Scientist: How does the starting design, a 90-residue minibinder, sit on the bacterial ribonuclease VapC?

The target is: MVSEFAIIDTNVVVAGVLTGHADSPVARILDGMLAAAFRFVVSEALLAEYRAVLLRPRLRRRHGLSAPEVDALLTGLARHAIVLAPSGDATALAPDPGDQFLWDLLATRADLVLVTGDQRLQQDHGNAQRVLSPQTFAARLQPRPDPDA

The starting binder is: DESPNMTPAEKREFKRRRLRRLLKNFIENQKRRIRRGKRALREEAGKFSQEEQDAIRKYIVEFKAIIVFIKDVIKQDEANDALEIALENQ

Computed backbone of the complex, before any changes:
Amino acid sequence: MVSEFAIIDTNVVVAGVLTGHADSPVARILDGMLAAAFRFVVSEALLAEYRAVLLRPRLRRRHGLSAPEVDALLTGLARHAIVLAPSGDATALAPDPGDQFLWDLLATRADLVLVTGDQRLQQDHGNAQRVLSPQTFAARLQPRPDPDA
Amino acid sequence: DESPNMTPAEKREFKRRRLRRLLKNFIENQKRRIRRGKRALREEAGKFSQEEQDAIRKYIVEFKAIIVFIKDVIKQDEANDALEIALENQ
Repeated sequence: MVSEFAIIDTNVVVAGVLTGHADSPVARILDGMLAAAFRFVVSEALLAEYRAVLLRPRLRRRHGLSAPEVDALLTGLARHAIVLAPSGDATALAPDPGDQFLWDLLATRADLVLVTGDQRLQQDHGNAQRVLSPQTFAARLQPRPDPDA
Repeated sequence: DESPNMTPAEKREFKRRRLRRLLKNFIENQKRRIRRGKRALREEAGKFSQEEQDAIRKYIVEFKAIIVFIKDVIKQDEANDALEIALENQ
């Protein structure tokens, strides 16, 4: 059983939408978010980023979802998410300034982990023990949620 | 799973059908939660403060609104599929 609360980076959600393989780690993570199979956290900024990135023209051409379909997905995710505000107390700098909000969110609680496909974040010395690849996190999930249980 | 032989359009349709299935499952899960909340208000109200009962009622209203929104998206998506199939067969 996963005891931590997960922050799911935008690249994982986007990959979960784009993948053609239902058993891939990113697909299982996205499916699990909609099924409430594990506890996960967003901030308002993170949820807004999911929407903004999924609606970029290049990505729209790849997944084919309309804006209402993206909004339906995100509404389902938001129903199960725990909403937190980022902390101003983060002392570690993210490898890229654009990811600092994830470091700030990670700093709000010791029981948070970040799930990201970005290897620079996975390898950063400041938070590496709290940053998981999608493959590592998905391995902690049950093989498949039972829809009738 | 998508096949390497699928066209880009077929791959996009696979992703849309997967989303539709996931959203239908989500709706059924929320309906079960609404039924549980209604039963609690009907049969176990004495175990809850008035504030807790009001929170359950608010939760039920909010979930019904979410279900309506998501059902409308699915309904429109299915209608668009039917039109596309009809146009391809002219």

Colleague: Its N-terminal loop lies against the target loop from Gly20 to Ala22. Its first helix reaches target residues around Leu18, Asp31, Leu65 and Arg79, and its second follows the target helix from Pro68 to Arg79. These structures, and every effect on binding we discuss, are computed predictions rather than laboratory measurements.

Scientist: The first candidate changes binder Leu19 to Ile. This first-helix leucine rests against target Leu65, Glu69 and Leu73. Could that cost the binder some of its grip?

Colleague: No, the predicted grip tightens, and this becomes the working design. Ile19 meets target Val17 and Leu65, while binder Arg16 gains contact with target Gly64. A side chain that branches closer to the backbone may fit this nonpolar patch better.

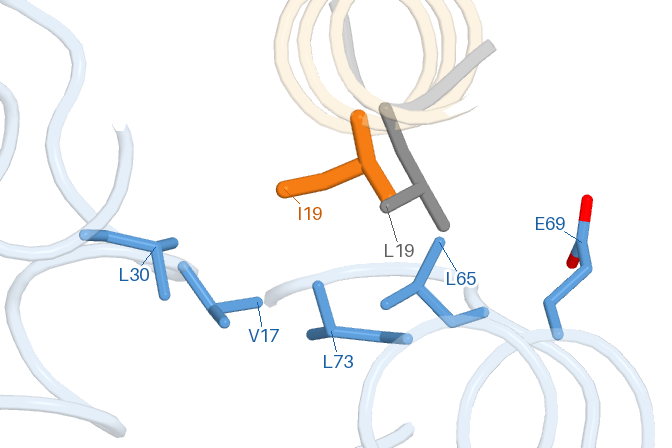
Binder Leu19 to Ile, with the old side chain gray, the new one orange, and target Val17, Leu30, Leu65, Glu69 and Leu73 blue. Each close-up shows one of several predicted models, with close polar atoms joined by dashes; the description keeps to bonds found in a majority of the models.

Scientist: On the binder's second helix, Phe69 lies over target Asp71, Ala72 and Thr75. Does Phe69 to Gln impair binding?

Colleague: Yes, predicted binding is impaired, so Phe69 stays. The glutamine only grazes target Thr75. Its polar amide is probably a poor replacement for a broad nonpolar surface covering the target helix.

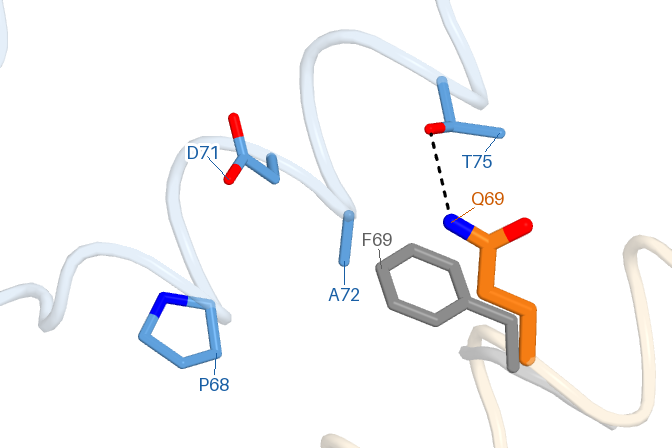
Binder Phe69 to Gln, beside target Pro68, Asp71, Ala72 and Thr75.

Scientist: Binder Lys15, in the first helix, touches target Leu18 and His63. Would Lys15 to Met be a gain or a loss?

Colleague: A large predicted loss. Methionine keeps those partners and adds target Val17, but binder Asp1 loses its hold on target His21 and Ala22, and binder Glu2 loses its backbone hydrogen bond to target Gly20. The lysine, which stays, may help position that acidic binder loop through its positive charge.

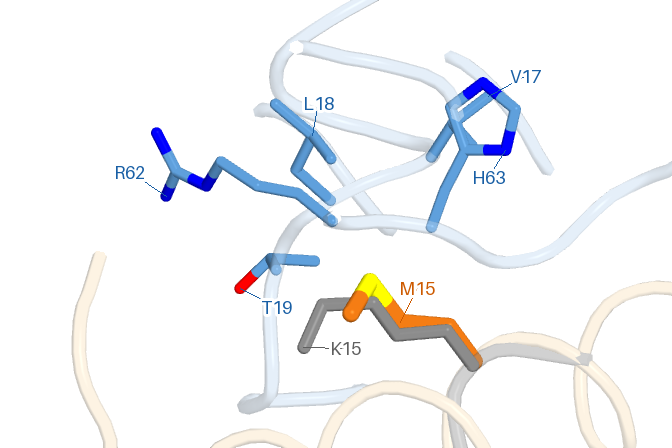
Binder Lys15 to Met, near target Val17, Leu18 and His63.

Scientist: Return to binder Phe69, over target Asp71, Ala72 and Thr75. Is Phe69 to His an upgrade?

Colleague: No, it is modelled as a steep downgrade. Histidine makes no lasting contact with the target. An aromatic ring alone seems insufficient, perhaps because this one is smaller and more polar.

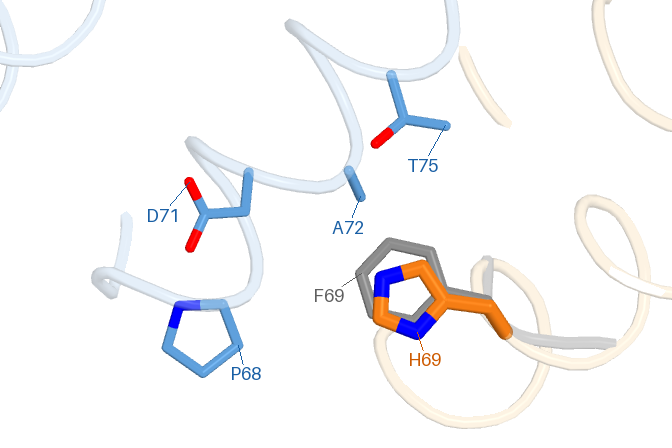
Binder Phe69 to His, beside target Pro68, Asp71, Ala72 and Thr75.

Scientist: Binder Ile19 sits against target Val17 and Leu65. True or false: Ile19 to Asp would outperform the working design.

Colleague: False, it is expected to underperform by a wide margin. No reliable bound arrangement emerges, so there are no new contacts to describe. Burying a carboxylate among nonpolar side chains would probably strip away its water with nothing to compensate.

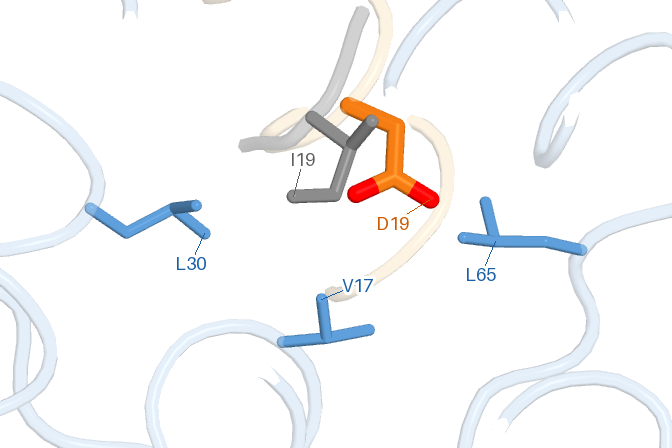
Binder Ile19 to Asp, laid onto the earlier design's pose, with target Val17, Leu30 and Leu65.

Scientist: Binder Ile70, in the second helix, contacts target Ala72. Where does Ile70 to Trp land relative to the working design?

Colleague: Far below it in the predictions, and the binder's placement becomes uncertain. The likely trouble is size, since closely packed helices may leave no room for tryptophan's double ring.

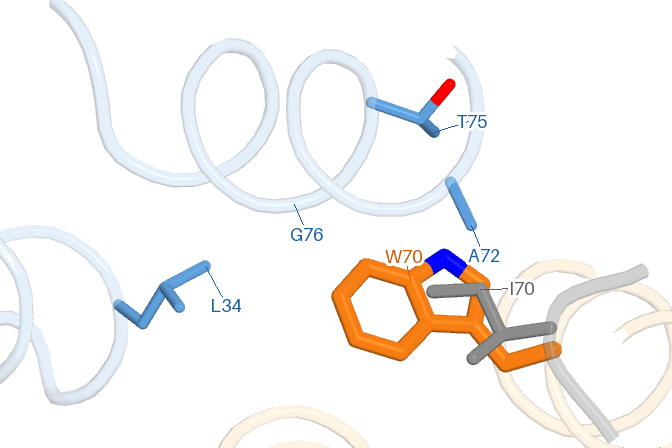
Binder Ile70 to Trp, with target Leu34, Ala72, Thr75 and Gly76.

Scientist: One helical turn away, binder Ile66 leans on target Thr75 and Arg79. Could Ile66 to Ser cost some grip?

Colleague: Yes, the computed grip loosens. Serine still reaches target Arg79 but gives up Thr75, and binder Arg16 loses its hydrogen bond to the backbone of target Gly64. The small polar side chain probably leaves space that isoleucine fills.

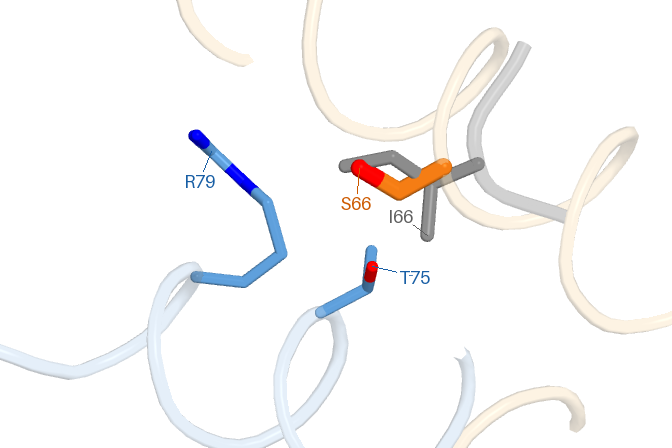
Binder Ile66 to Ser, next to target Thr75 and Arg79.

Scientist: In the binder's N-terminal loop, Glu2 nestles against target Gly20, and their backbones share a hydrogen bond. Does Glu2 to Asp impair binding?

Colleague: Yes, predicted binding is badly impaired. Asp2 merely brushes target Thr19, Gly20 and His21, and the backbone bond is gone. Binder Asp1 loses its bond to target Ala22, while binder Lys15 leaves target His63 and gains a bond to the backbone of target Leu18. The charge is unchanged, so the shorter side chain may be altering how the loop settles.

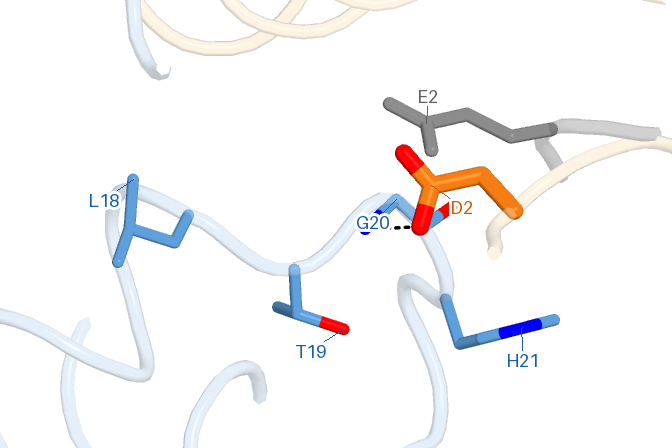
Binder Glu2 to Asp, alongside target Leu18, Thr19, Gly20 and His21.

Scientist: The working design still has Ile19 against target Val17 and Leu65. Would Ile19 to Met be a gain or a loss?

Colleague: A loss, as modelled. Methionine touches target Leu30, Leu65 and Leu73 but not Val17, and binder Arg16 loses its bond to target Gly64. Shape appears to matter as well as nonpolar character, with compact isoleucine seating the helix better than a long, flexible chain.

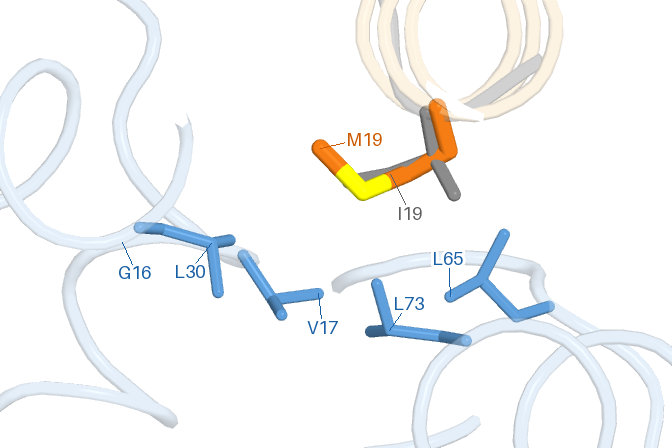
Binder Ile19 to Met, among target Val17, Leu30, Leu65 and Leu73.

Scientist: Binder Arg12, in the first helix, lies along target Arg61 through Gly64 and hydrogen bonds to the backbone of that Arg61. Is Arg12 to Glu an upgrade?

Colleague: No, a major predicted downgrade. Glutamate touches only target Gly64, and binder Asp1 slips off target His21. Opposite charges might seem attractive near the target's arginines, but this site apparently favors arginine's reach and its ability to donate a hydrogen bond.

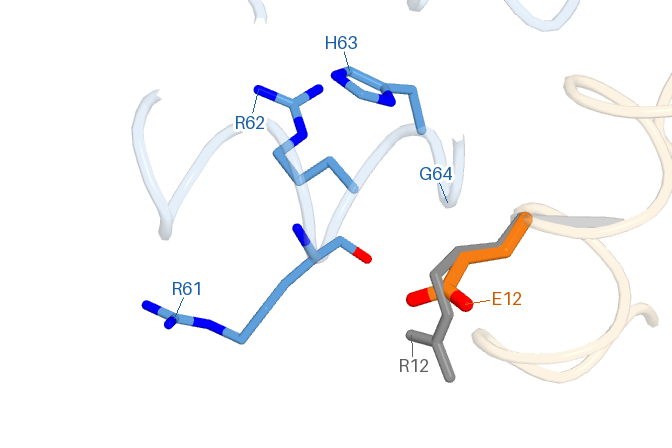
Binder Arg12 to Glu, with target Arg61, Arg62, His63 and Gly64.

Scientist: Binder Arg16, a turn further on, contacts target Gly64 and Leu65, bonds to that glycine's backbone and forms a salt bridge with target Glu69. True or false: Arg16 to Leu would outperform the working design.

Colleague: False, it is predicted to fall far short, with no dependable placement on the target. Leucine's side chain can supply neither the hydrogen bond nor the charge, so the substitution plausibly removes an anchor.

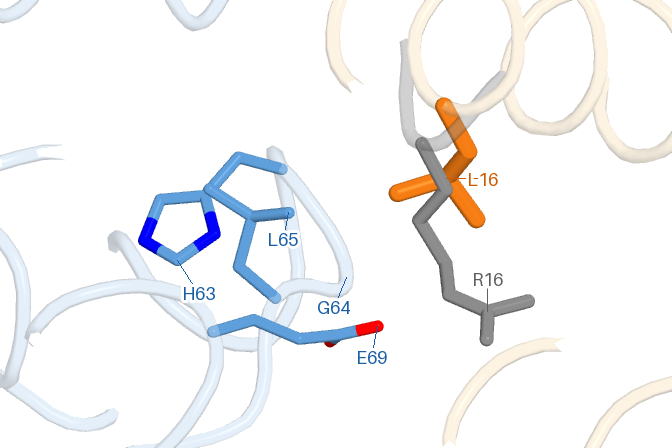
Binder Arg16 to Leu, near target His63, Gly64, Leu65 and Glu69.

Scientist: At the binder's tip, Asp1 touches target His21 and hydrogen bonds to the backbone of target Ala22. Where does Asp1 to Arg land?

Colleague: Below the working design in predicted binding. Arginine finds no stable partner on the target, and binder Lys15 loses contact with target His63. A long, positive side chain may be ill suited to lying against this target loop.

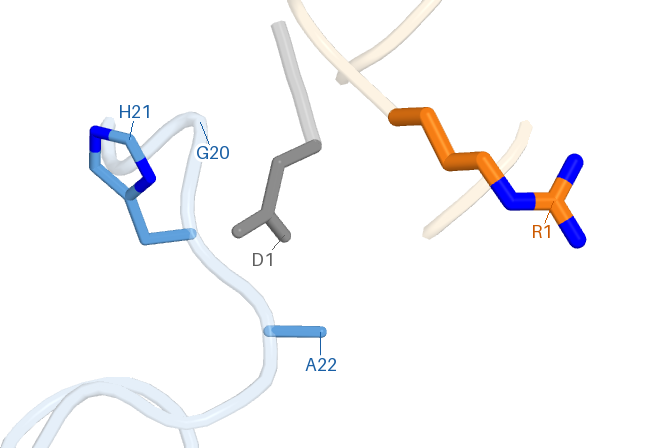
Binder Asp1 to Arg, beside target Gly20, His21 and Ala22.

Scientist: Binder Asp77, in the second helix, touches target Glu69, which is also negative. Could Asp77 to Ser cost the binder some grip?

Colleague: No, the modelled grip tightens, and Ser77 joins Ile19 in the working design. Serine keeps the contact with target Glu69 and hydrogen bonds to it. Replacing charge repulsion with that bond probably explains the gain, even though binder Arg16 loses its salt bridge to the same glutamate.

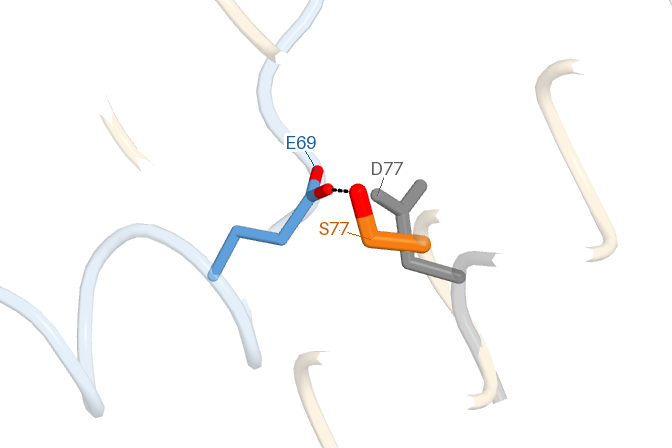
Binder Asp77 to Ser, next to target Glu69.

Scientist: In this working design, binder Asp1 rests on target His21 and hydrogen bonds both to it and to the backbone of target Ala22. Does Asp1 to Gln impair binding?

Colleague: No, predicted binding is left about intact, and without a gain Asp1 stays. Glutamine remains against target His21 but makes neither bond. Those bonds and the negative charge therefore seem dispensable, while staying in touch with the loop, which arginine fails to do, may matter more.

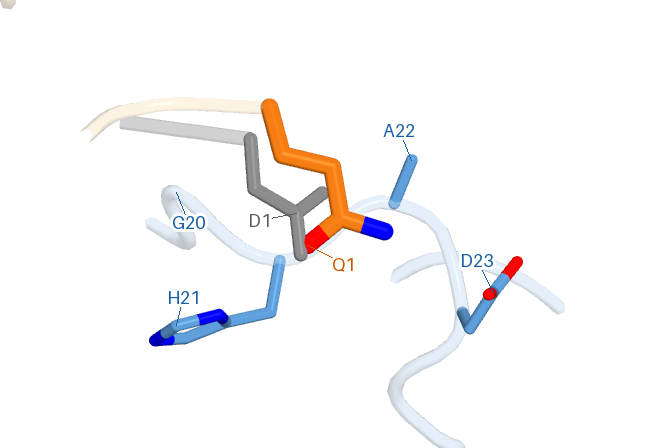
Binder Asp1 to Gln, beside target Gly20, His21, Ala22 and Asp23.

Scientist: Binder Phe69 now covers target Asp71 and Ala72. Would Phe69 to Met be a gain or a loss?

Colleague: Neither one. The predictions are about level, and Phe69 is retained. Methionine lies against target Ala72 and Thr75. Taken with glutamine and histidine, this suggests that the position needs a sizeable nonpolar side chain, with or without a ring.

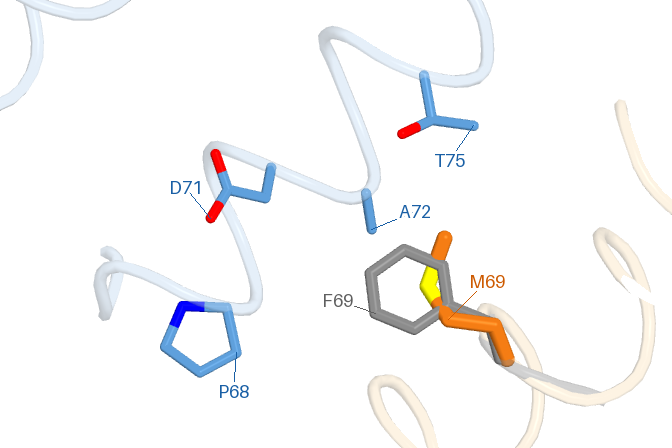
Binder Phe69 to Met, beside target Pro68, Asp71, Ala72 and Thr75.

Scientist: Binder Phe26, in the first helix, presses against target Gly76, Arg79 and His80. Is Phe26 to Arg an upgrade?

Colleague: No, a severe downgrade in the predictions, which give no trustworthy bound structure. Glycine has no side chain, so it likely leaves a shallow hollow that suits a flat ring. Arginine would give up that fit and could bring positive charge close to target Arg79.

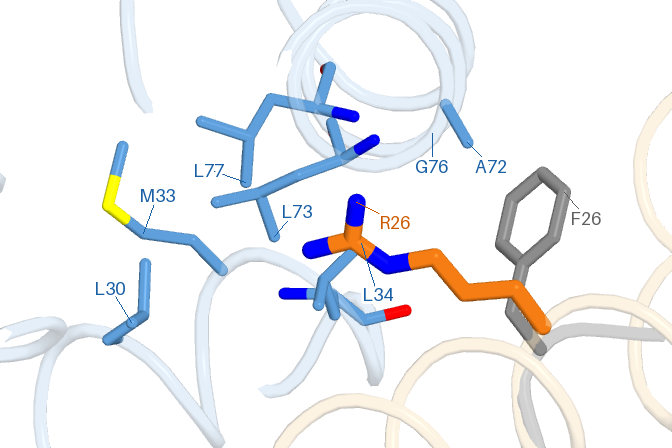
Binder Phe26 to Arg, laid onto the earlier design's pose, with target Leu30, Met33, Leu34, Leu73 and Gly76.

Scientist: Binder Glu13, also in the first helix, has no persistent contact with the target. True or false: Glu13 to Arg would outperform the working design.

Colleague: True, it is predicted to outperform it, and Arg13 is kept. The arginine has no persistent target contact either, so contacts do not explain the gain. Longer-range electrostatics or an effect on the binder's own helix are only possibilities.

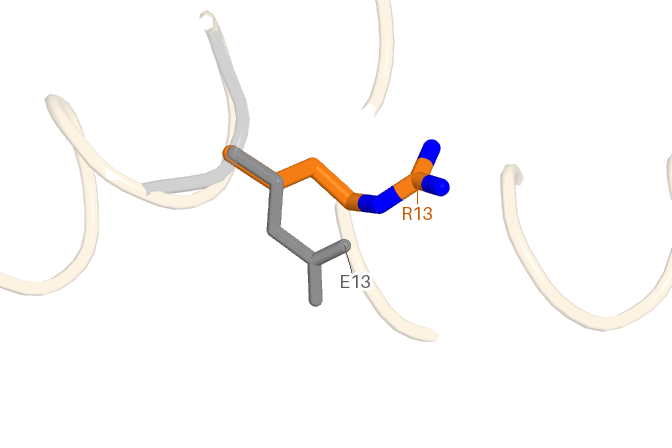
Binder Glu13 to Arg, with no target residue close enough to be drawn.

Scientist: Which design comes out best overall?

Colleague: The one combining Leu19 to Ile, Asp77 to Ser and Glu13 to Arg. It is predicted to bind far better than the start, and its interface is modelled with confidence.

Its sequence is: DESPNMTPAEKRRFKRRRIRRLLKNFIENQKRRIRRGKRALREEAGKFSQEEQDAIRKYIVEFKAIIVFIKDVIKQSEANDALEIALENQ

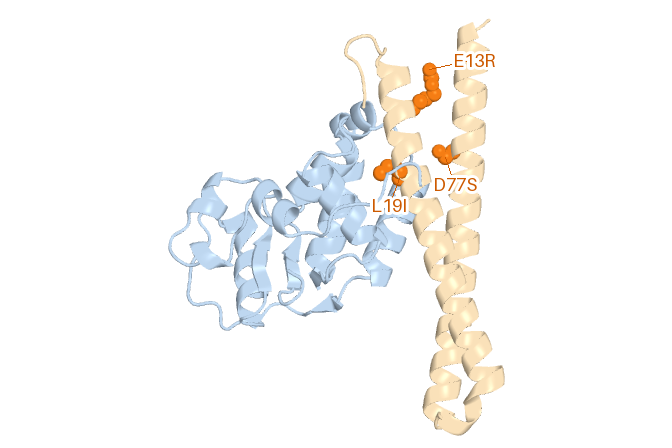
The whole final complex, with the target pale blue, the binder pale orange, and the changed binder side chains Arg13, Ile19 and Ser77 as orange spheres.

Scientist: So what does this target want from a binder?

Colleague: The predictions favor a well-fitted nonpolar center. That means binder Ile19 against target Leu65, binder Phe26 over target Gly76, and binder Ile66, Ile70 and either Phe or Met at 69 along the target helix around Ala72 and Thr75.

Around that center, they favor binder arginines at 12 and 16 that reach the target backbone at Arg61 and Gly64, with binder Glu2 and Lys15 apparently keeping the N-terminal loop seated. Binder position 1 accepts Asp or Gln, position 77 prefers a small neutral hydrogen bond donor facing target Glu69, and position 13 prefers Arg to Glu for reasons that remain unclear.

They disfavor polar or charged side chains in the center, extra bulk at binder position 70, arginine at position 1 and an acid beside target Glu69. Even mild binder substitutions, such as Glu2 to Asp or Ile19 to Met, weaken predicted binding, so length and shape deserve as much care as charge.